A binder for the DinB family protein from Chloroflexota has to satisfy two kinds of chemistry at once. The site mixes exposed aromatic rings, which invite nonpolar contact, with histidines and charged side chains, which need polar partners once water is pushed away. The structures and binding effects described here all come from a model, and none is an experimental finding.

Target sequence: MTIIDNQMLWRQFGVAIDMFSDALRDCPEELWEKRLWEDRPDQWVAAGFSAFWYLCYHTLFWLDLYLTGAEEGFAPPAPFDLVEMDAGEVLPRTYTREELLRYLEYCRRKCQETIGALSTEQAYRLCRFPWGELPFAELQLYNLRHVQEHAAQLRMFLGQQAGKSTG

Starting binder, a 75-residue minibinder: MPSRRERVIEFKRRVRQVARLAAIGDTNGLYPSARHLRELLREAEESGDIPEDAIDEARAVLRRLDEEEERRRRR

Structure prediction before any mutation:
């Protein structure tokens, strides 16, 4: 092992993905399209990008892309759109819980295969993005941090909303 | 070497991505993308290759981020 222990990294991804999965499964139907926060009136980006379902899609899309390690030529599995990569300002149609659960399982398998068998050569492979470049192993630390950020946001939102609804 | 048209499309894509990340609440992705957009904006202002409407969008997005940061520091 050189830069990072594959199995330690995989275990940490597994926990973060499980935390995300629990939030996705726990979301009541009435909160599925609820925004985690409100946009300011003067933003040109439409409201709805902080909807629970969209944040789930956003999280899985980037988890998927970062496991590949490149934006060029990347496409998520059907039926998911490339909204996260285009210049458009329009939300896709609302994805269902079932669709996002299938995407999550796809990402979990991809993560297990990619991280669990990460070779030294792959770990040092340089990945390039508009904002910078970094070794693939470091990108996966970035990736893990991103999944954890959104898993925590979703869980906090659900906790806050449950306090309101159970009065 | 990307064409001028391709550079304009990429610039607008970077502006919209920063705006989207802010709206989503993705702090992890926002900081590096915003840093990159500031660099692109400086280059665009010096070169004159990017249309003014796109430059104005970039300025507005970054100004909003700066205002949010100032509010956080004062809380």
């Amino acid at each position: 092992m050189t830069i990072i222990d594959n199995q330690m990294l995989w275990r940490q991804f597994g926990v973060a993905i499980d935390m995300f999965s629990d939030a996705l499964r726990d979301c009541p139907e009435e909160l599925w399209e609820k925004r985690l926060w409100e946009d300011r009136p003067d933003q040109w980006v439409a409201a709805g990008f902080s909807a629970f379902w969209y944040l789930c899609y956003h999280t899985l899309f980037w988890l998927d892309l970062y496991l590949t390690g490149a934006e060029e030529g990347f496409a998520p599995p059907a039926p998911f759109d490339l909204v996260e990569m285009d210049a458009g300002e329009v939300l896709p149609r609302t994805y269902t819980r079932e669709e996002l659960l299938r995407y999550l399982e796809y990402c979990r398998r991809k993560c297990q295969e990619t991280i669990g068998a990460l070779s030294t050569e792959q770990a040092y492979r340089l990945c390039r993005f508009p904002w910078g470049e970094l070794p693939f192993a470091e990108l996966q630390l970035y990736n893990l941090r991103h999944v954890q950020e959104h898993a925590a946001q979703l869980r906090m939102f659900l906790g806050q909303q449950a306090g309101k609804s159970t009065g | 070497m990307p064409s001028r048209r391709e550079r304009v499309i990429e610039f607008k894509r970077r502006v919209r991505q920063v705006a989207r990340l802010a709206a989503i609440g993705d702090t992890n992705g926002l900081y590096p993308s915003a840093r990159h957009l500031r660099e692109l904006l400086r280059e665009a202002e010096e070169s004159g290759d990017i249309p003014e409407d796109a430059i104005d969008e970039a300025r507005a997005v970054l100004r909003r981020l700066d205002e949010e940061e100032e509010r956080r520091r004062r809380r």

The binder meets the site with three helices and the short loop joining the first two. Each step makes substitutions in the template, the best design so far, which is initially the starting binder. Because substitutions arrive together, their individual effects remain uncertain.

Step 1 combines R16L, I24V and V61W. The binder's Arg16 forms a salt bridge with target Glu89, its Ile24 sits against target Phe49, Tyr54 and His58, and its Val61 touches target Trp44. The set is predicted to weaken binding sharply. Leu16 gives up the salt bridge, Val24 keeps the aromatic neighbours but loses a backbone hydrogen bond to target Trp37, and Trp61 only grazes Trp44. Looser anchoring at these spots may explain the drop.

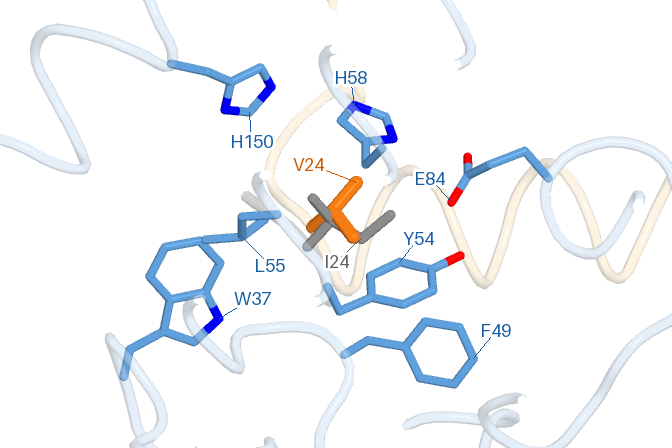
I24V near target Trp37, Phe49, Tyr54 and His58, with the old side chain gray, the new one orange and target residues blue. In every panel, a dashed line is a polar contact in that particular model; only those that persist from model to model count as bonds in the text.

Step 2 pairs L21R in the first helix, where leucine just brushes target His58, with V61T in the third, beside target Trp44. Predicted binding is much weaker. Arg21 hydrogen bonds to target Tyr66 and Tyr142, and Thr61 stays on Trp44, but binder Ile24 loses hold of target Trp37 and Tyr54. Making room for the long, charged arginine may disturb its neighbours.

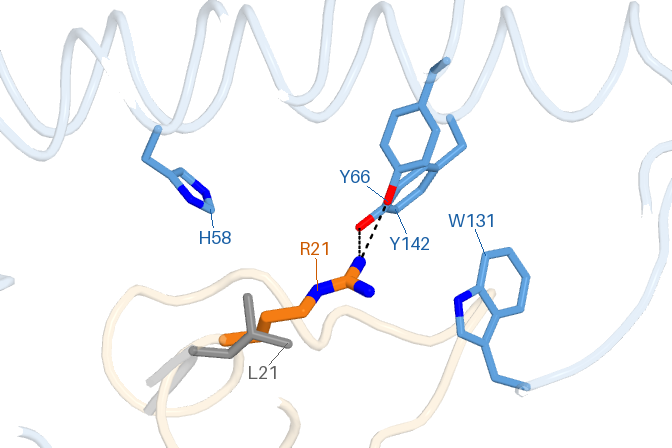
L21R with target His58, Tyr66, Trp131 and Tyr142.

In step 3 the substitutions are R14I, A23I and G25I. Binder Arg14 rests on target Pro130, while Ala23 and the loop's Gly25 make backbone hydrogen bonds to target Trp37 and Gln153, respectively. The model predicts a large loss of binding. Ile14 still meets Pro130, Ile23 reaches target Trp44, and Ile25 finds target Phe49 and His58, but both hydrogen bonds vanish and the binder shifts. The turn probably has little room for branched side chains.

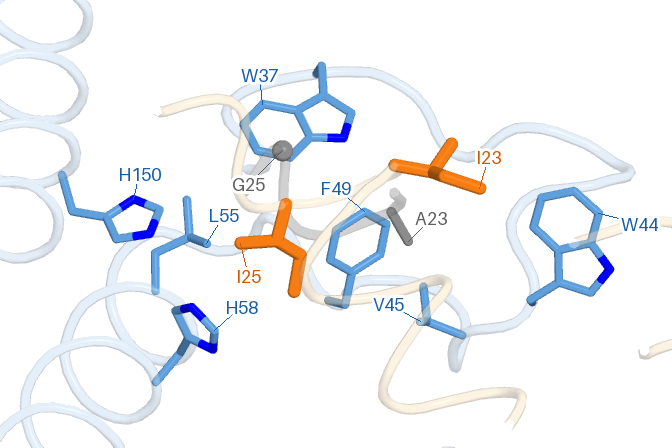
G25I and A23I among target Trp37, Trp44, Phe49 and His58.

Step 4 brings R14M, next to target Pro130, and D26Y. The binder's loop residue Asp26 hydrogen bonds to target His58 and His146 and lies against His150. These changes are predicted to weaken binding severely, and the model cannot place the binder reliably. A bulky phenol is plausibly a poor replacement for a small carboxylate among histidines.

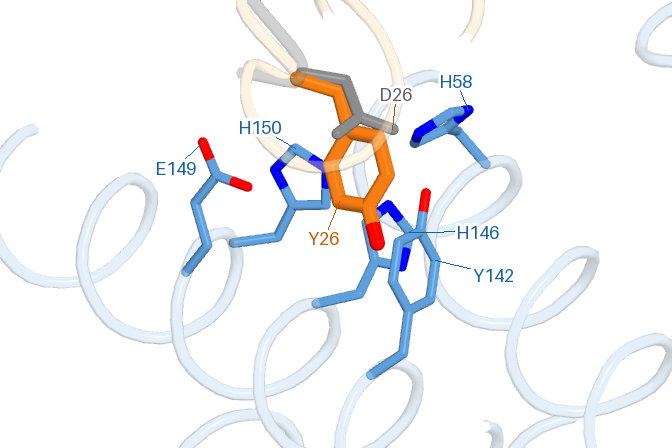
D26Y, overlaid on the template's pose, with target His58, His146 and His150.

Step 5 tries I24Q and E68W. Binder Ile24 occupies the target's aromatic patch around Phe49, and Glu68, in the third helix, forms a salt bridge with target Arg40. Predicted binding is essentially unchanged, so the template stays. Gln24 touches target Leu55 and hydrogen bonds to His58 and the Phe49 backbone, while Trp68 finds no lasting partner. Polar bonds can apparently stand in for some nonpolar contact here, and the salt bridge is either minor or compensated.

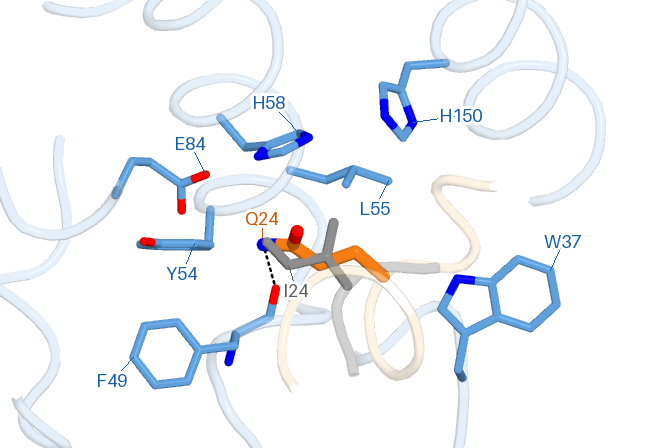
I24Q with target Phe49, Tyr54, Leu55 and His58.

R20A, D26Y and R71K make up step 6. Binder Arg20 lies along target Phe49 and Glu84 and hydrogen bonds to the Gly88 backbone, Asp26 engages the target's histidines, and Arg71 sits near the like-charged target Arg40. Binding is predicted to weaken greatly, with no dependable placement. Tyr26 again is a suspect, though alanine is also too short to reproduce the contacts of Arg20.

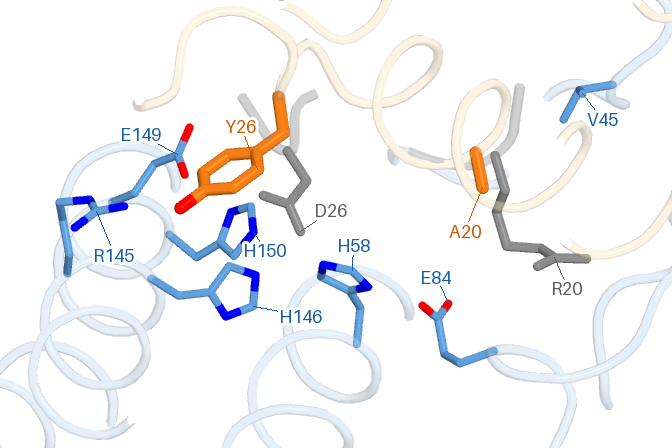
D26Y and R20A, overlaid on the template's pose, near target His58, Glu84, His146 and His150.

Step 7 introduces Q17E, G25A and N28M. Binder Gln17 skims target Trp62, and Gly25 bonds to target Gln153. Asn28, early in the second helix, hydrogen bonds to target Arg145 and, through backbone, to Tyr142 and Glu149. A steep fall in binding is predicted, and the binder's position becomes uncertain. Glycine can adopt backbone angles that other residues resist, so even alanine may strain the turn, although the other substitutions could contribute.

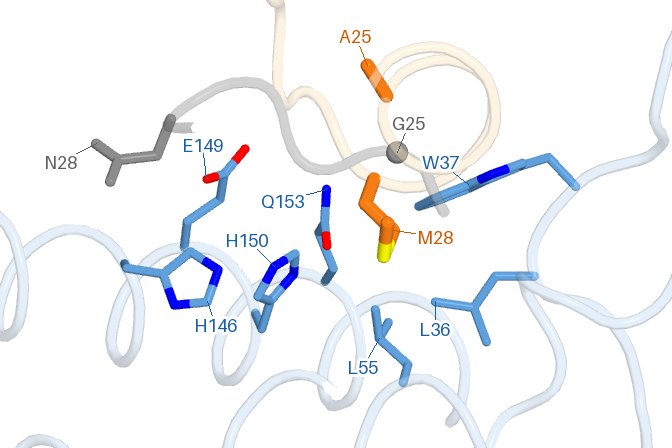
N28M and G25A, overlaid on the template's pose, near target His146, Glu149 and Gln153.

Step 8 applies I24S at the target's Phe49 patch and P32E in the second helix, where proline leans on target Trp131. Together they are predicted to weaken binding drastically, leaving no trustworthy arrangement of the chains. Serine may be too short to fill the space that isoleucine and glutamine occupy, and glutamate may bring an unwelcome charge to the tryptophan.

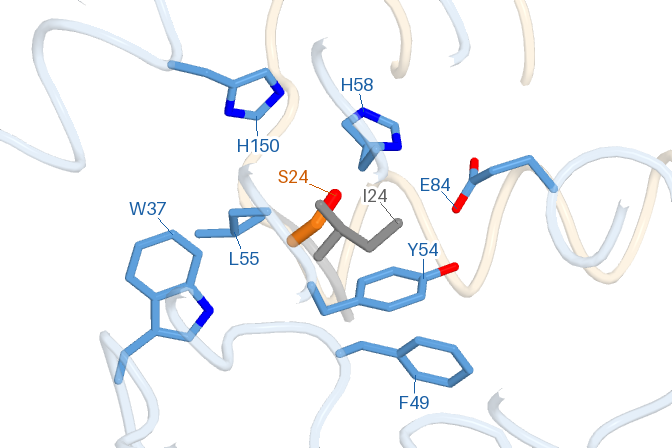
I24S with target Trp37, Phe49, Tyr54 and His58.

Step 9 tests N28Y and H36F. Binder Asn28 faces target Tyr142 and His146, while His36 touches target Pro130 and Trp131 and hydrogen bonds to the Pro130 backbone. The predicted result is far weaker binding. Tyr28 keeps its bonds to target Tyr142 and Arg145 but loses Glu149, and Phe36 retains only nonpolar contact with Pro130. The larger rings seem not to repay the lost hydrogen bonds.

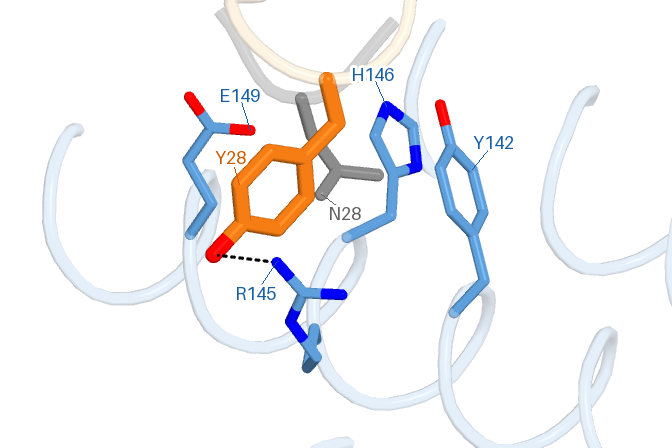
N28Y with target Tyr142, Arg145, His146 and Glu149.

Step 10 joins R16L, at the binder arginine paired with target Glu89, to N28V, at the asparagine bonded to target Arg145. This pair is predicted to strengthen binding, and it becomes the template. Leu16 lies against target Ala87 and Glu89 without a salt bridge. Val28 preserves the backbone bonds to target Tyr142 and Glu149 and nestles against both, along with Arg145 and His146. A compact nonpolar group probably fits well between these side chains, though leucine may share the credit.

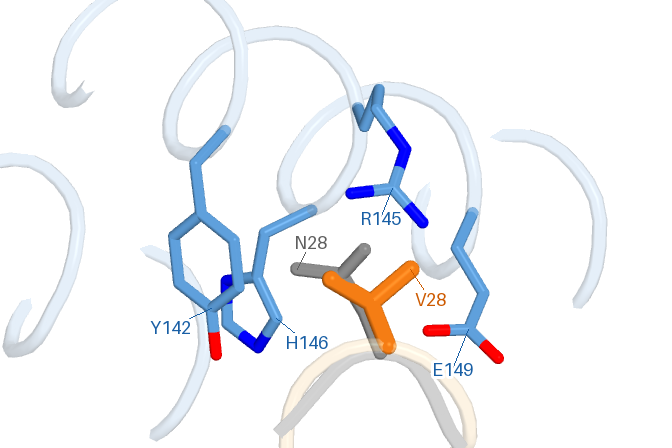
N28V with target Tyr142, Arg145, His146 and Glu149.

Step 11 makes V15I, S33M and V61Y. Binder Val15 has no consistent partner, Ser33 is only marginally in contact with target Trp131, and Val61 touches target Trp44. Binding is predicted to stay about level, and the substitutions are not kept. Ile15 and Tyr61 both meet Trp44, and Met33 settles on Trp131. The added contacts do not explain why nothing is gained.

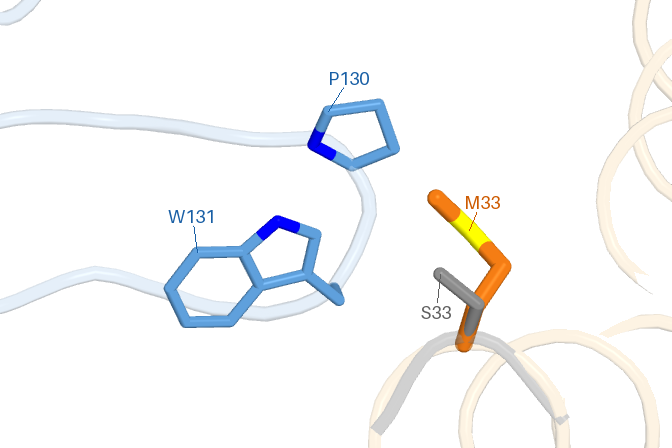
S33M beside target Pro130 and Trp131.

Step 12 consists of L16R, where the binder touches target Ala87 and Glu89, and V28E, where it sits between target Tyr142, Arg145, His146 and Glu149. The changes are predicted to weaken binding. Arg16 regains its salt bridge and Glu28 forms one with Arg145, but the new carboxylate also lies close to Glu149. Repulsion and the cost of shedding water may outweigh the charge pairing.

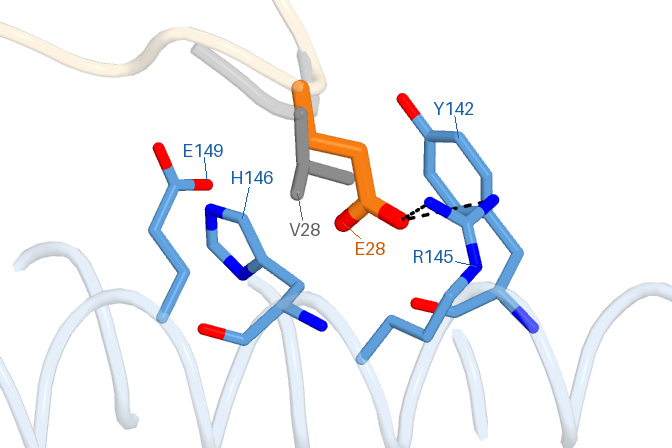
V28E with target Tyr142, Arg145, His146 and Glu149.

With I24Y, D26N and V61M, step 13 alters the binder's contacts with the target's Phe49 patch, histidines and Trp44, respectively. Predicted binding drops heavily, and no clear docking position emerges. Asparagine resembles aspartate in shape but lacks its charge, which may matter among the histidines. Tyr24 could equally be too large for its space.

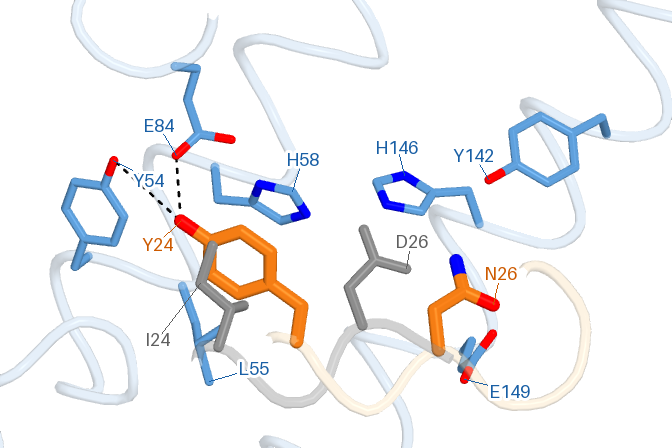
I24Y and D26N near target Tyr54, Leu55, His58 and His146.

Step 14 couples R14K, at the binder's contact with target Pro130, to D26L, at the aspartate bonded to target His58 and His146. They are predicted to weaken binding substantially, and the model cannot settle on a complex. Lysine keeps the positive charge, so the likelier cause is leucine, whose side chain offers the histidines no hydrogen bonds.

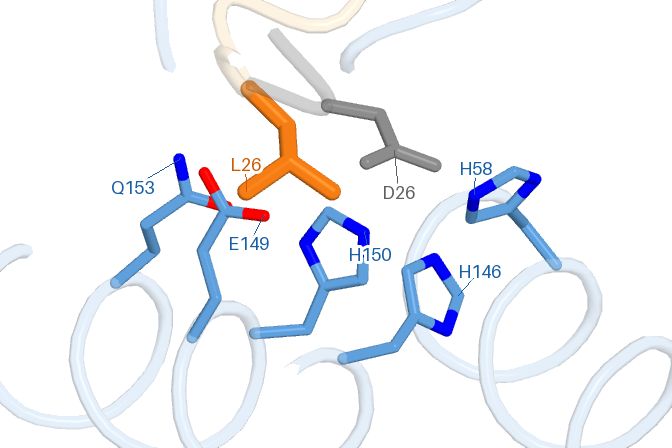
D26L, overlaid on the template's pose, with target His58, His146 and His150.

Step 15 brings together V15T, G29Q and P32N. Binder Val15 has no regular target contact, Gly29 hardly reaches target Tyr142, and Pro32 rests on target Trp131. Stronger binding is predicted, and all three are carried forward. Thr15 remains without a steady partner. Gln29 lies against target Trp62 and hydrogen bonds to His58, Tyr66 and His146, while Asn32 keeps the Trp131 contact and bonds to Tyr142. Binder Asp26 also gains a bond to target His150. Neutral amides likely succeed by reaching polar partners that glycine and proline could not.

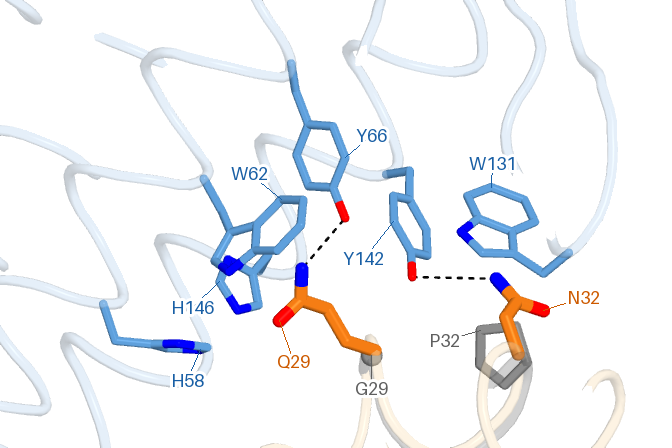
G29Q and P32N with target His58, Trp62, Tyr66, Trp131, Tyr142 and His146.

This design is the best overall. It carries V15T, R16L, N28V, G29Q and P32N, has a confidently modelled interface, and is predicted to bind far more strongly than the starting binder.

Final binder: MPSRRERVIEFKRRTLQVARLAAIGDTVQLYNSARHLRELLREAEESGDIPEDAIDEARAVLRRLDEEEERRRRR

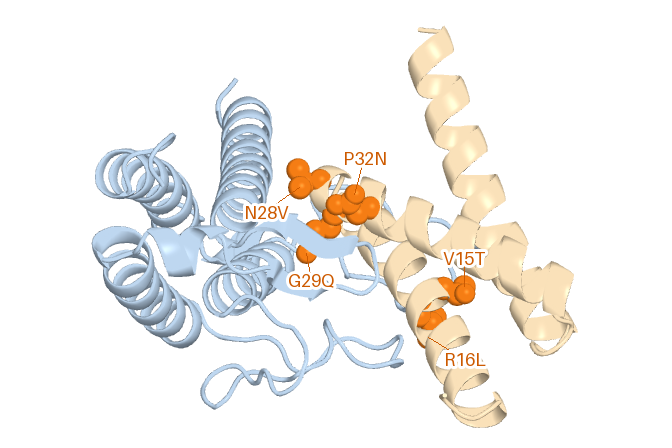
The final complex, with the target pale blue, the binder pale orange and side chains that differ from the start as orange spheres.

For this target, the predictions favor an interface centred on the binder's first loop and the start of its second helix. They favor Gly25 in the turn, Asp26 facing target His58, His146 and His150, and Thr27 bonded to target Glu149. Position 28 appears to want a compact nonpolar residue such as valine, and positions 29 and 32 neutral amides that reach the target's histidines and tyrosines. Position 24 suits a medium-sized side chain, isoleucine or possibly glutamine, by target Phe49. Around this centre, the favored design keeps binder Arg20 and His36 bonded to target backbone, Leu16 against target Ala87, and Val61 on target Trp44.

With the caution that no substitution is tested alone, the predictions argue against replacing Gly25 or Asp26, against very small or bulky residues at 24, and against large or acidic ones at 28. Extra salt bridges and added bulk near the target's tryptophans bring no dependable predicted gain.